Designing a minibinder against a bacterial CBS domain protein

The site on this bacterial CBS domain-containing protein is mostly helical and rich in leucine, isoleucine and valine, with polar and charged side chains among them. The chemical problem is to cover that greasy surface while accommodating the groups that would otherwise face water. The binder has 73 residues.

Target sequence: MDIVDTLSAILNHKKSRAVWTIPPDHMVFEAIQLMSGKNIGALPVVRDTVLVGIVSERDYTRKVILKGRSSRDTPVGDIMTEDLVTADPSMKVLSALQLMTERSIRHLPVVVDEELTGIVSIGDLVRHVISCQAALIDQLKDYVLGPSPR

Starting design: HSKPSKKEEILKKLETPVLVEIAQLLIKIPMALGPEPEIMRYLKNLAKQALKKDPKAARKILKKIKELEEKFQ

This is the structural model for those sequences.
Amino acid sequence: MDIVDTLSAILNHKKSRAVWTIPPDHMVFEAIQLMSGKNIGALPVVRDTVLVGIVSERDYTRKVILKGRSSRDTPVGDIMTEDLVTADPSMKVLSALQLMTERSIRHLPVVVDEELTGIVSIGDLVRHVISCQAALIDQLKDYVLGPSPR
Amino acid sequence: HSKPSKKEEILKKLETPVLVEIAQLLIKIPMALGPEPEIMRYLKNLAKQALKKDPKAARKILKKIKELEEKFQ
Repeated sequence: MDIVDTLSAILNHKKSRAVWTIPPDHMVFEAIQLMSGKNIGALPVVRDTVLVGIVSERDYTRKVILKGRSSRDTPVGDIMTEDLVTADPSMKVLSALQLMTERSIRHLPVVVDEELTGIVSIGDLVRHVISCQAALIDQLKDYVLGPSPR
Repeated sequence: HSKPSKKEEILKKLETPVLVEIAQLLIKIPMALGPEPEIMRYLKNLAKQALKKDPKAARKILKKIKELEEKFQ
């Protein structure tokens, strides 16, 4: 599979270009409300325009519910992932999938010069790959048969 | 298209290996991160398509799918 598409293509294809974020001193309950309301599985955590972490529904389950904590009394900063793996928009889709698989992450913030420009999920990348399989078959046909007029 | 040429016969033989290669790439994700419904549906559908042309590869994919579903239930 020759994926020439980049994370820019994924971000441009998403219906909403808004990047929802949350500060680290807000409560987990607020993060869950926002994720549920926007139908997203994770939020970049931003302090003073700087990406400082990421928090997900999985973090809530594992670090709050299963630990007997209250989401109303637990700051996002207490449970967020701080050892961030990020990407730039030019990263290839397959490279991002490999990175996310190797690092066991489900969400990948996309930054330019430390400024958050978007976030991609494993689901976003998989949907892209699945949607591109017809194009990959067509590229193989062109290699074997040569280009034809359209 | 006109009647199949030798090149077109080669292309038909290559389509299934390409689909199997995509499946082998994608199955690494649930192996590492656990099952996700969209990936699992795609892999099952692809394995069914591959059974016609490459039953050995298709059975390998289906076996992995079953192992994943049992491990994470």

All structures and outcomes here come from computer predictions of the interface, not from measurement. Each round makes replacements in the binder's parent sequence, the best design up to that point, and is compared with it.

1. Problem: What does L to R at position 26, in the first helix, do? Solution: Predicted binding is weaker, and the complex cannot be modelled reliably. Binder L26 lies against target V126 and V129, a nonpolar patch that probably offers nothing to offset a buried charge. The parent stays.

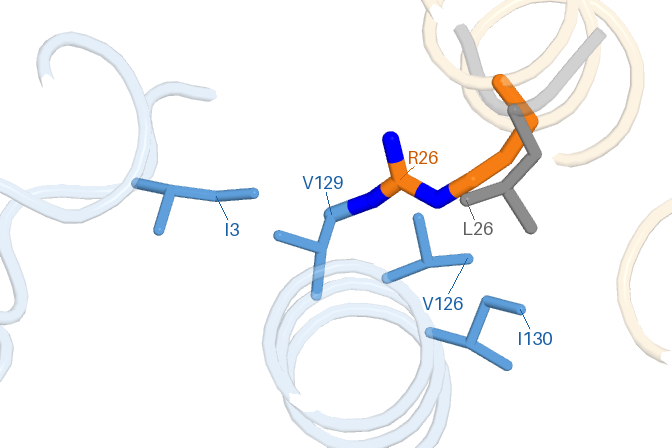
L to R at position 26 near target V126, V129 and I130, with the old side chain gray, the new one orange and target residues blue. In every panel, a dashed line is a polar contact in that particular model; a bond that most other predictions lack is treated as absent in the text.

2. Problem: What follows from Y to F at position 42, in the second helix? Solution: Predicted affinity falls, and the binder's placement becomes uncertain. Binder Y42 touches target I130 and Q133 and hydrogen-bonds to the latter. Phenylalanine keeps the ring without its hydroxyl, but this alone does not show that the position needs a hydrogen bond. The replacement is dropped.

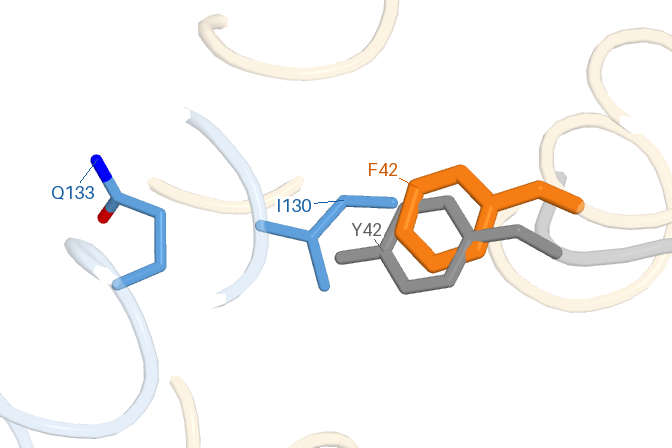
Y to F at position 42, with target I130 and Q133.

3. Problem: How do L to A at position 25 and E to Q at position 36 fare together? Solution: The pair is predicted to impair binding, leaving no dependable model, and is discarded. Binder L25 covers target L94, while the loop residue E36 only grazes target I122. Alanine may leave L94 exposed, but the lost charge could also matter.

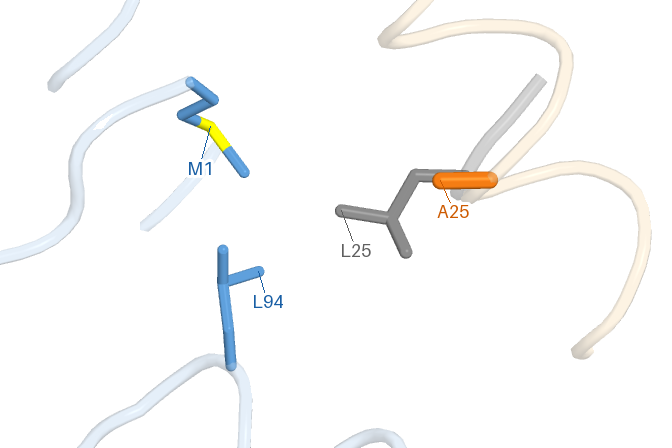
L to A at position 25, with target M1 and L94.

4. Problem: What about L to H at position 33, late in the first helix? Solution: This is a poorer predicted binder with an unresolved placement, so leucine stays. Binder L33 nestles among target S104, R106 and I122, and its backbone hydrogen-bonds to R106. A flat, polar ring presumably fits this niche less well than a branched aliphatic group.

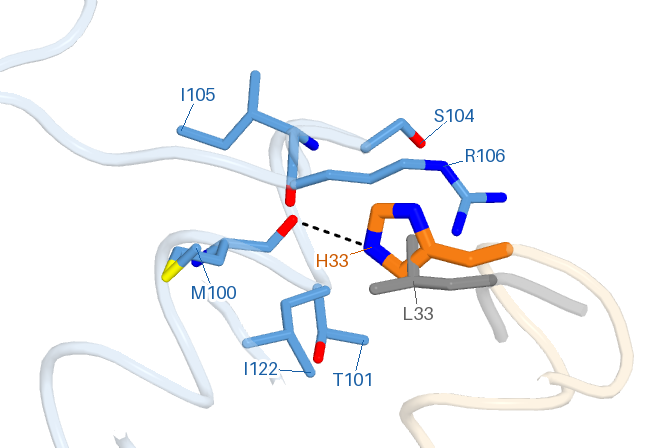
L to H at position 33, with target residues including S104, R106 and I122.

5. Problem: What is the effect of L to V at position 26? Solution: Predicted binding is reduced, with no trustworthy arrangement of the two chains. Valine is nonpolar but shorter than leucine and less suited to a helix, so it may fail to reach target V126 and V129. The parent is retained.

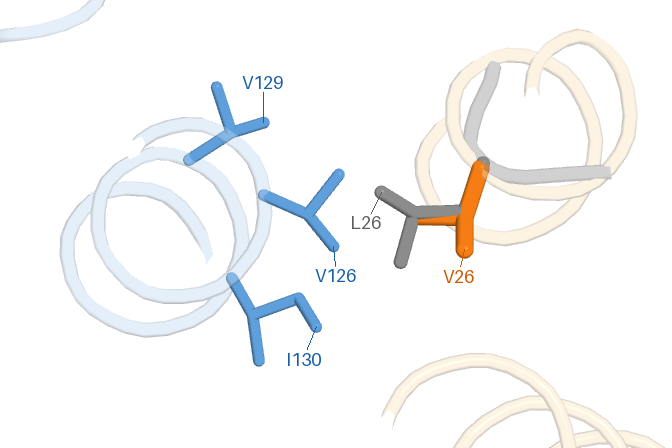
L to V at position 26, with target V126, V129 and I130.

6. Problem: What comes of L to E at position 19 with A to L at position 50? Solution: Predicted binding is stronger, and this becomes the parent sequence. Binder L19 only skims target Q133 and I137, whereas E19 rests against I137, and binder V18 gains contact with target L136. Position 50, in the second helix, makes no lasting target contact either way. Glutamate may suit a partly exposed rim, but neither replacement can be credited alone.

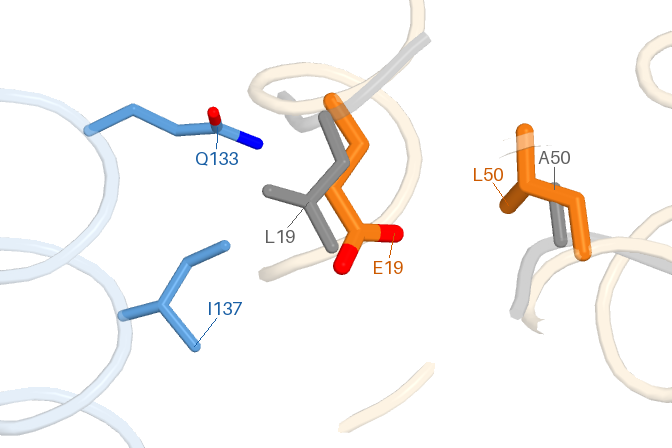
L to E at position 19 and A to L at position 50, with target Q133 and I137.

7. Problem: How does I to T at position 22, midway along the first helix, fare? Solution: Predicted affinity rises sharply, and the replacement is carried forward. Both side chains touch target M1 and Q133, and binder V18 now also reaches target I137. Smaller, more polar threonine may sit more comfortably beside the glutamine, though the contacts hardly explain so large a gain.

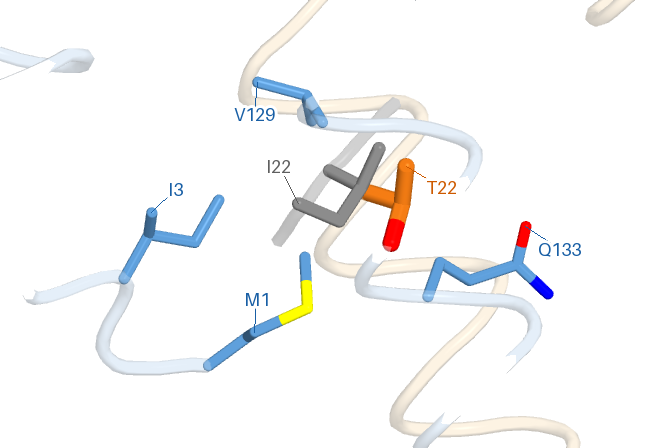
I to T at position 22, with target M1, I3, V129 and Q133.

8. Problem: What does L to M at position 14 do? Solution: Predicted binding is essentially unchanged, so the parent stands. Binder M14 keeps leucine's contact with target L140 and adds V144, while binder K7 loses V144. A flexible nonpolar substitute appears acceptable here.

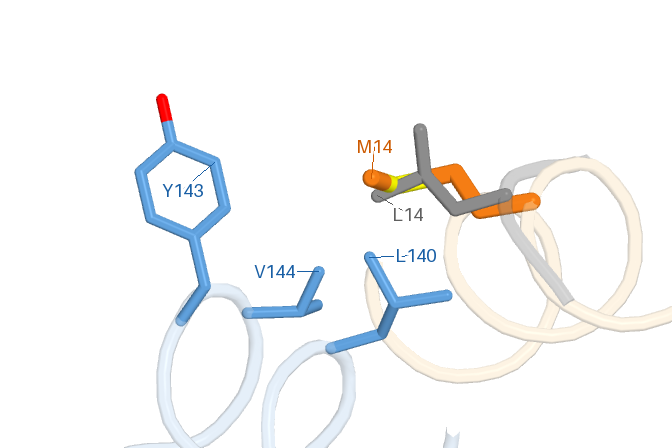
L to M at position 14, with target L140, Y143 and V144.

9. Problem: What follows from L to R at position 11 with I to V at position 39? Solution: Predicted binding is much weaker, and both are rejected. Binder L11 spans target L140, K141 and V144, but R11 retains only V144. Position 39 touches target V126 either way. Binder I10 gains target Y143, while binder K7, E15 and E21 each lose an interaction. Arginine near a leucine and a lysine is the likelier cause, though it is not tested alone.

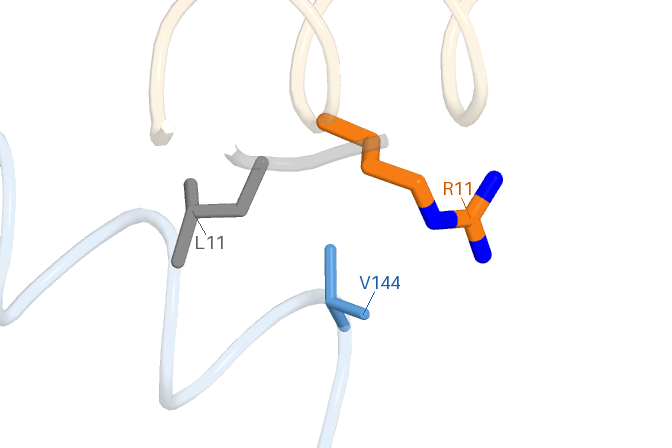
L to R at position 11, with target V144.

10. Problem: What about E to L at position 19 with E to F at position 21? Solution: Predicted affinity holds about level, and the parent is kept. Binder E21 touches target M1 and hydrogen-bonds to its backbone, while F21 keeps only the touch. Position 19 is marginal to the interface with either residue. The ring may compensate for the lost bond, or the two effects may cancel.

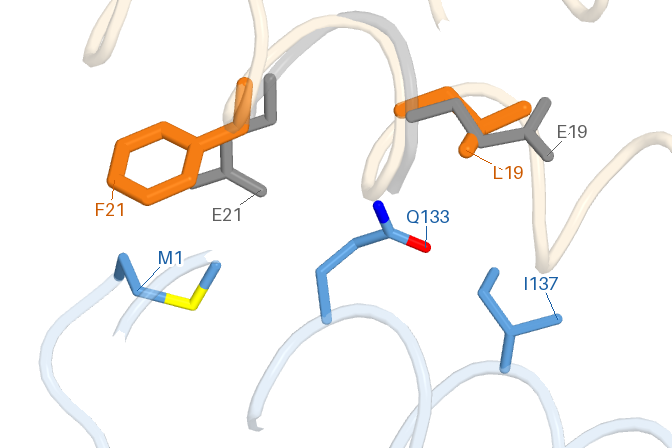
E to F at position 21 and E to L at position 19, with target M1, Q133 and I137.

11. Problem: How does L to V at position 26 behave in the present parent? Solution: Predicted affinity falls steeply, and no reliable complex emerges. Binder L26 now bridges target V126, V129 and I130. As in round 5, nonpolar character seems insufficient without leucine's reach and shape, so leucine remains.

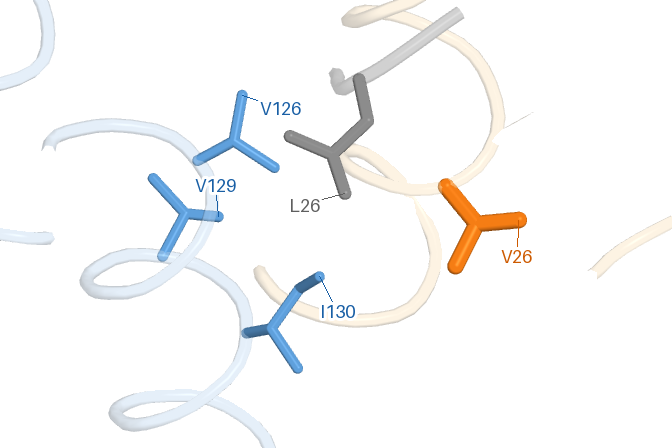
L to V at position 26, beside target V126, V129 and I130.

12. Problem: What comes of E to D at position 19 with K to Q at position 28? Solution: This is a far poorer predicted binder, of uncertain placement, and it is set aside. Binder E19 only brushes target Q133 and I137, as binder K28 does target T101, so the contacts do not explain the loss. Aspartate's low helix propensity could contribute, but the replacements are not separated.

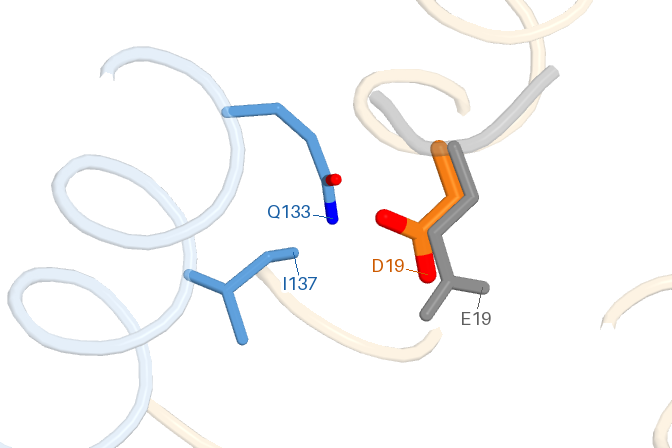
E to D at position 19, with target Q133 and I137.

13. Problem: What is the effect of E to Q at position 21? Solution: Predicted binding is reduced, and glutamate stays. Binder Q21 loses the hydrogen bond to the backbone of target M1 and nearly all contact with that residue. Since F21 retains contact in round 10, keeping hold of M1 may matter more than the means.

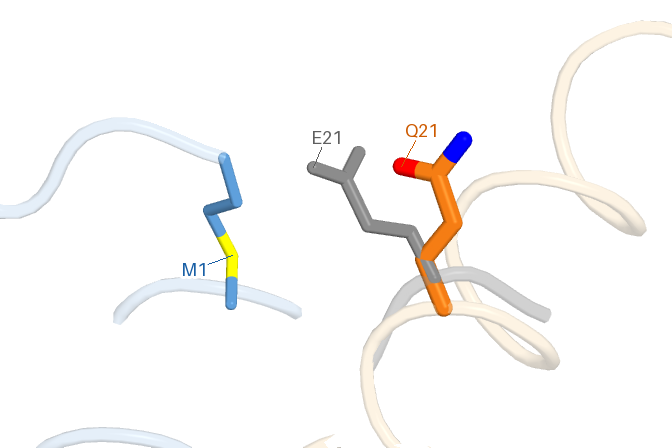
E to Q at position 21, with target M1.

14. Problem: How does L to K at position 14 fare? Solution: It is predicted to impair binding severely and is not kept. Binder K14 gives up target L140 and finds no stable partner. The binder shifts, picking up target I3, Q98 and R106, while its L11 loses target L140 and K141 and its K7 loses V144. With methionine tolerated, the charge is the probable trouble.

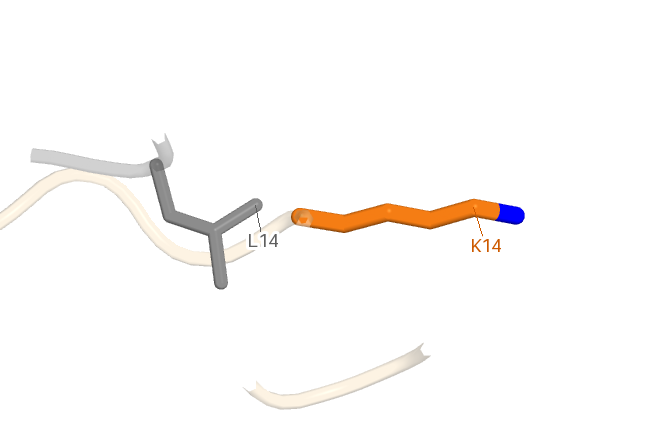
L to K at position 14, with no target residue near enough to be drawn.

15. Problem: What does L to Y at position 33 do? Solution: Predicted binding is far weaker, so the parent stands. Binder Y33 lies against target R58 and R106, abandoning S104, I122 and the backbone hydrogen bond. Binder P30 gains target T101, but binder Y42 loses its bond to target Q133. Taken with histidine, this suggests a niche unsuited to polar rings.

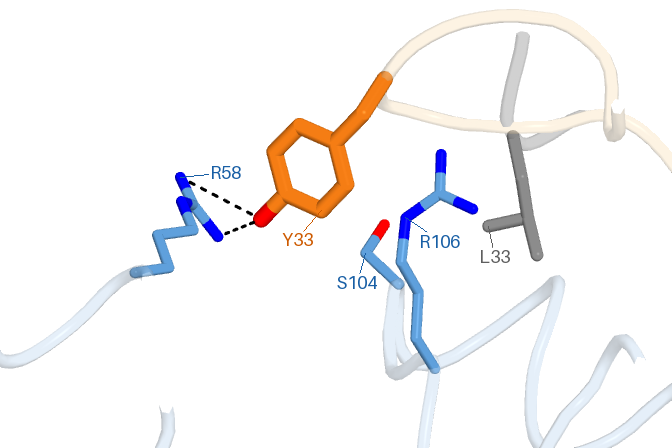
L to Y at position 33, with target R58, S104 and R106.

16. Problem: What follows from Y to I at position 42? Solution: Predicted binding is improved, giving a new parent sequence. Binder I42 keeps contact with target I130 without the hydrogen bond to Q133, and binder L33 regains contact with target R106. The bond is therefore dispensable in this parent. A compact aliphatic group may fit I130 better than a ring, although phenylalanine was tried in an earlier background.

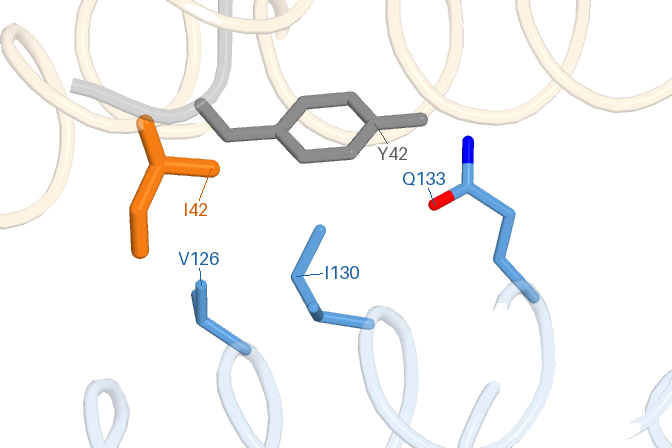
Y to I at position 42, with target V126, I130 and Q133.

17. Problem: What about A to K at position 32? Solution: Predicted affinity falls markedly, and alanine is retained. Both residues touch target T101. Binder I10 and I42 gain target Y143 and V126, respectively, but binder K7 loses target L145 and binder L11 loses L140 and K141. The long, charged side chain may tilt the helix and loosen its far end.

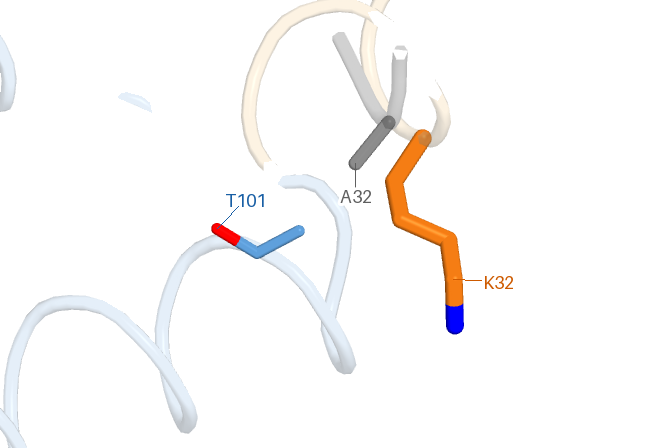
A to K at position 32, with target T101.

The best design comes from round 16. It carries E19, T22, I42 and L50, has a confidently modelled interface, and is a far better predicted binder than the start.

Final design: HSKPSKKEEILKKLETPVEVETAQLLIKIPMALGPEPEIMRILKNLAKQLLKKDPKAARKILKKIKELEEKFQ

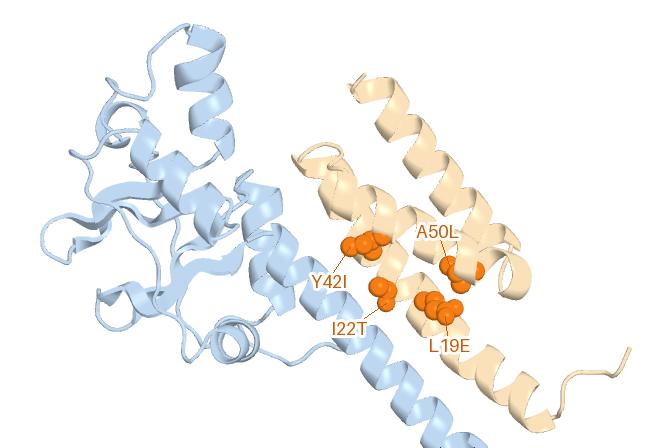
The whole final complex, with the target pale blue, the binder pale orange and side chains that differ from the start as orange spheres.

The predictions favor a long first helix with a largely nonpolar face. Binder L11 and L14 cover the region around target L140, with methionine acceptable at 14. Binder V18 meets target L136 and I137, L25 and I29 meet target L94 and L97, and L26 spans target V126, V129 and I130. Binder L33 fills the niche by target I122, and I39 and I42 add aliphatic contacts from the second helix.

Small side chains are favored at two spots: threonine at 22, beside target M1 and Q133, and alanine at 32, against target T101. Binder E21 holds the backbone of target M1, while binder E36 and E38 form salt bridges with target R106 and R127, though neither bridge is tested alone.

The predictions disfavor positive charge at 14, 26 and 32, and probably at 11. They also count against valine at 26, polar rings at 33, glutamine at 21 and phenylalanine at 42.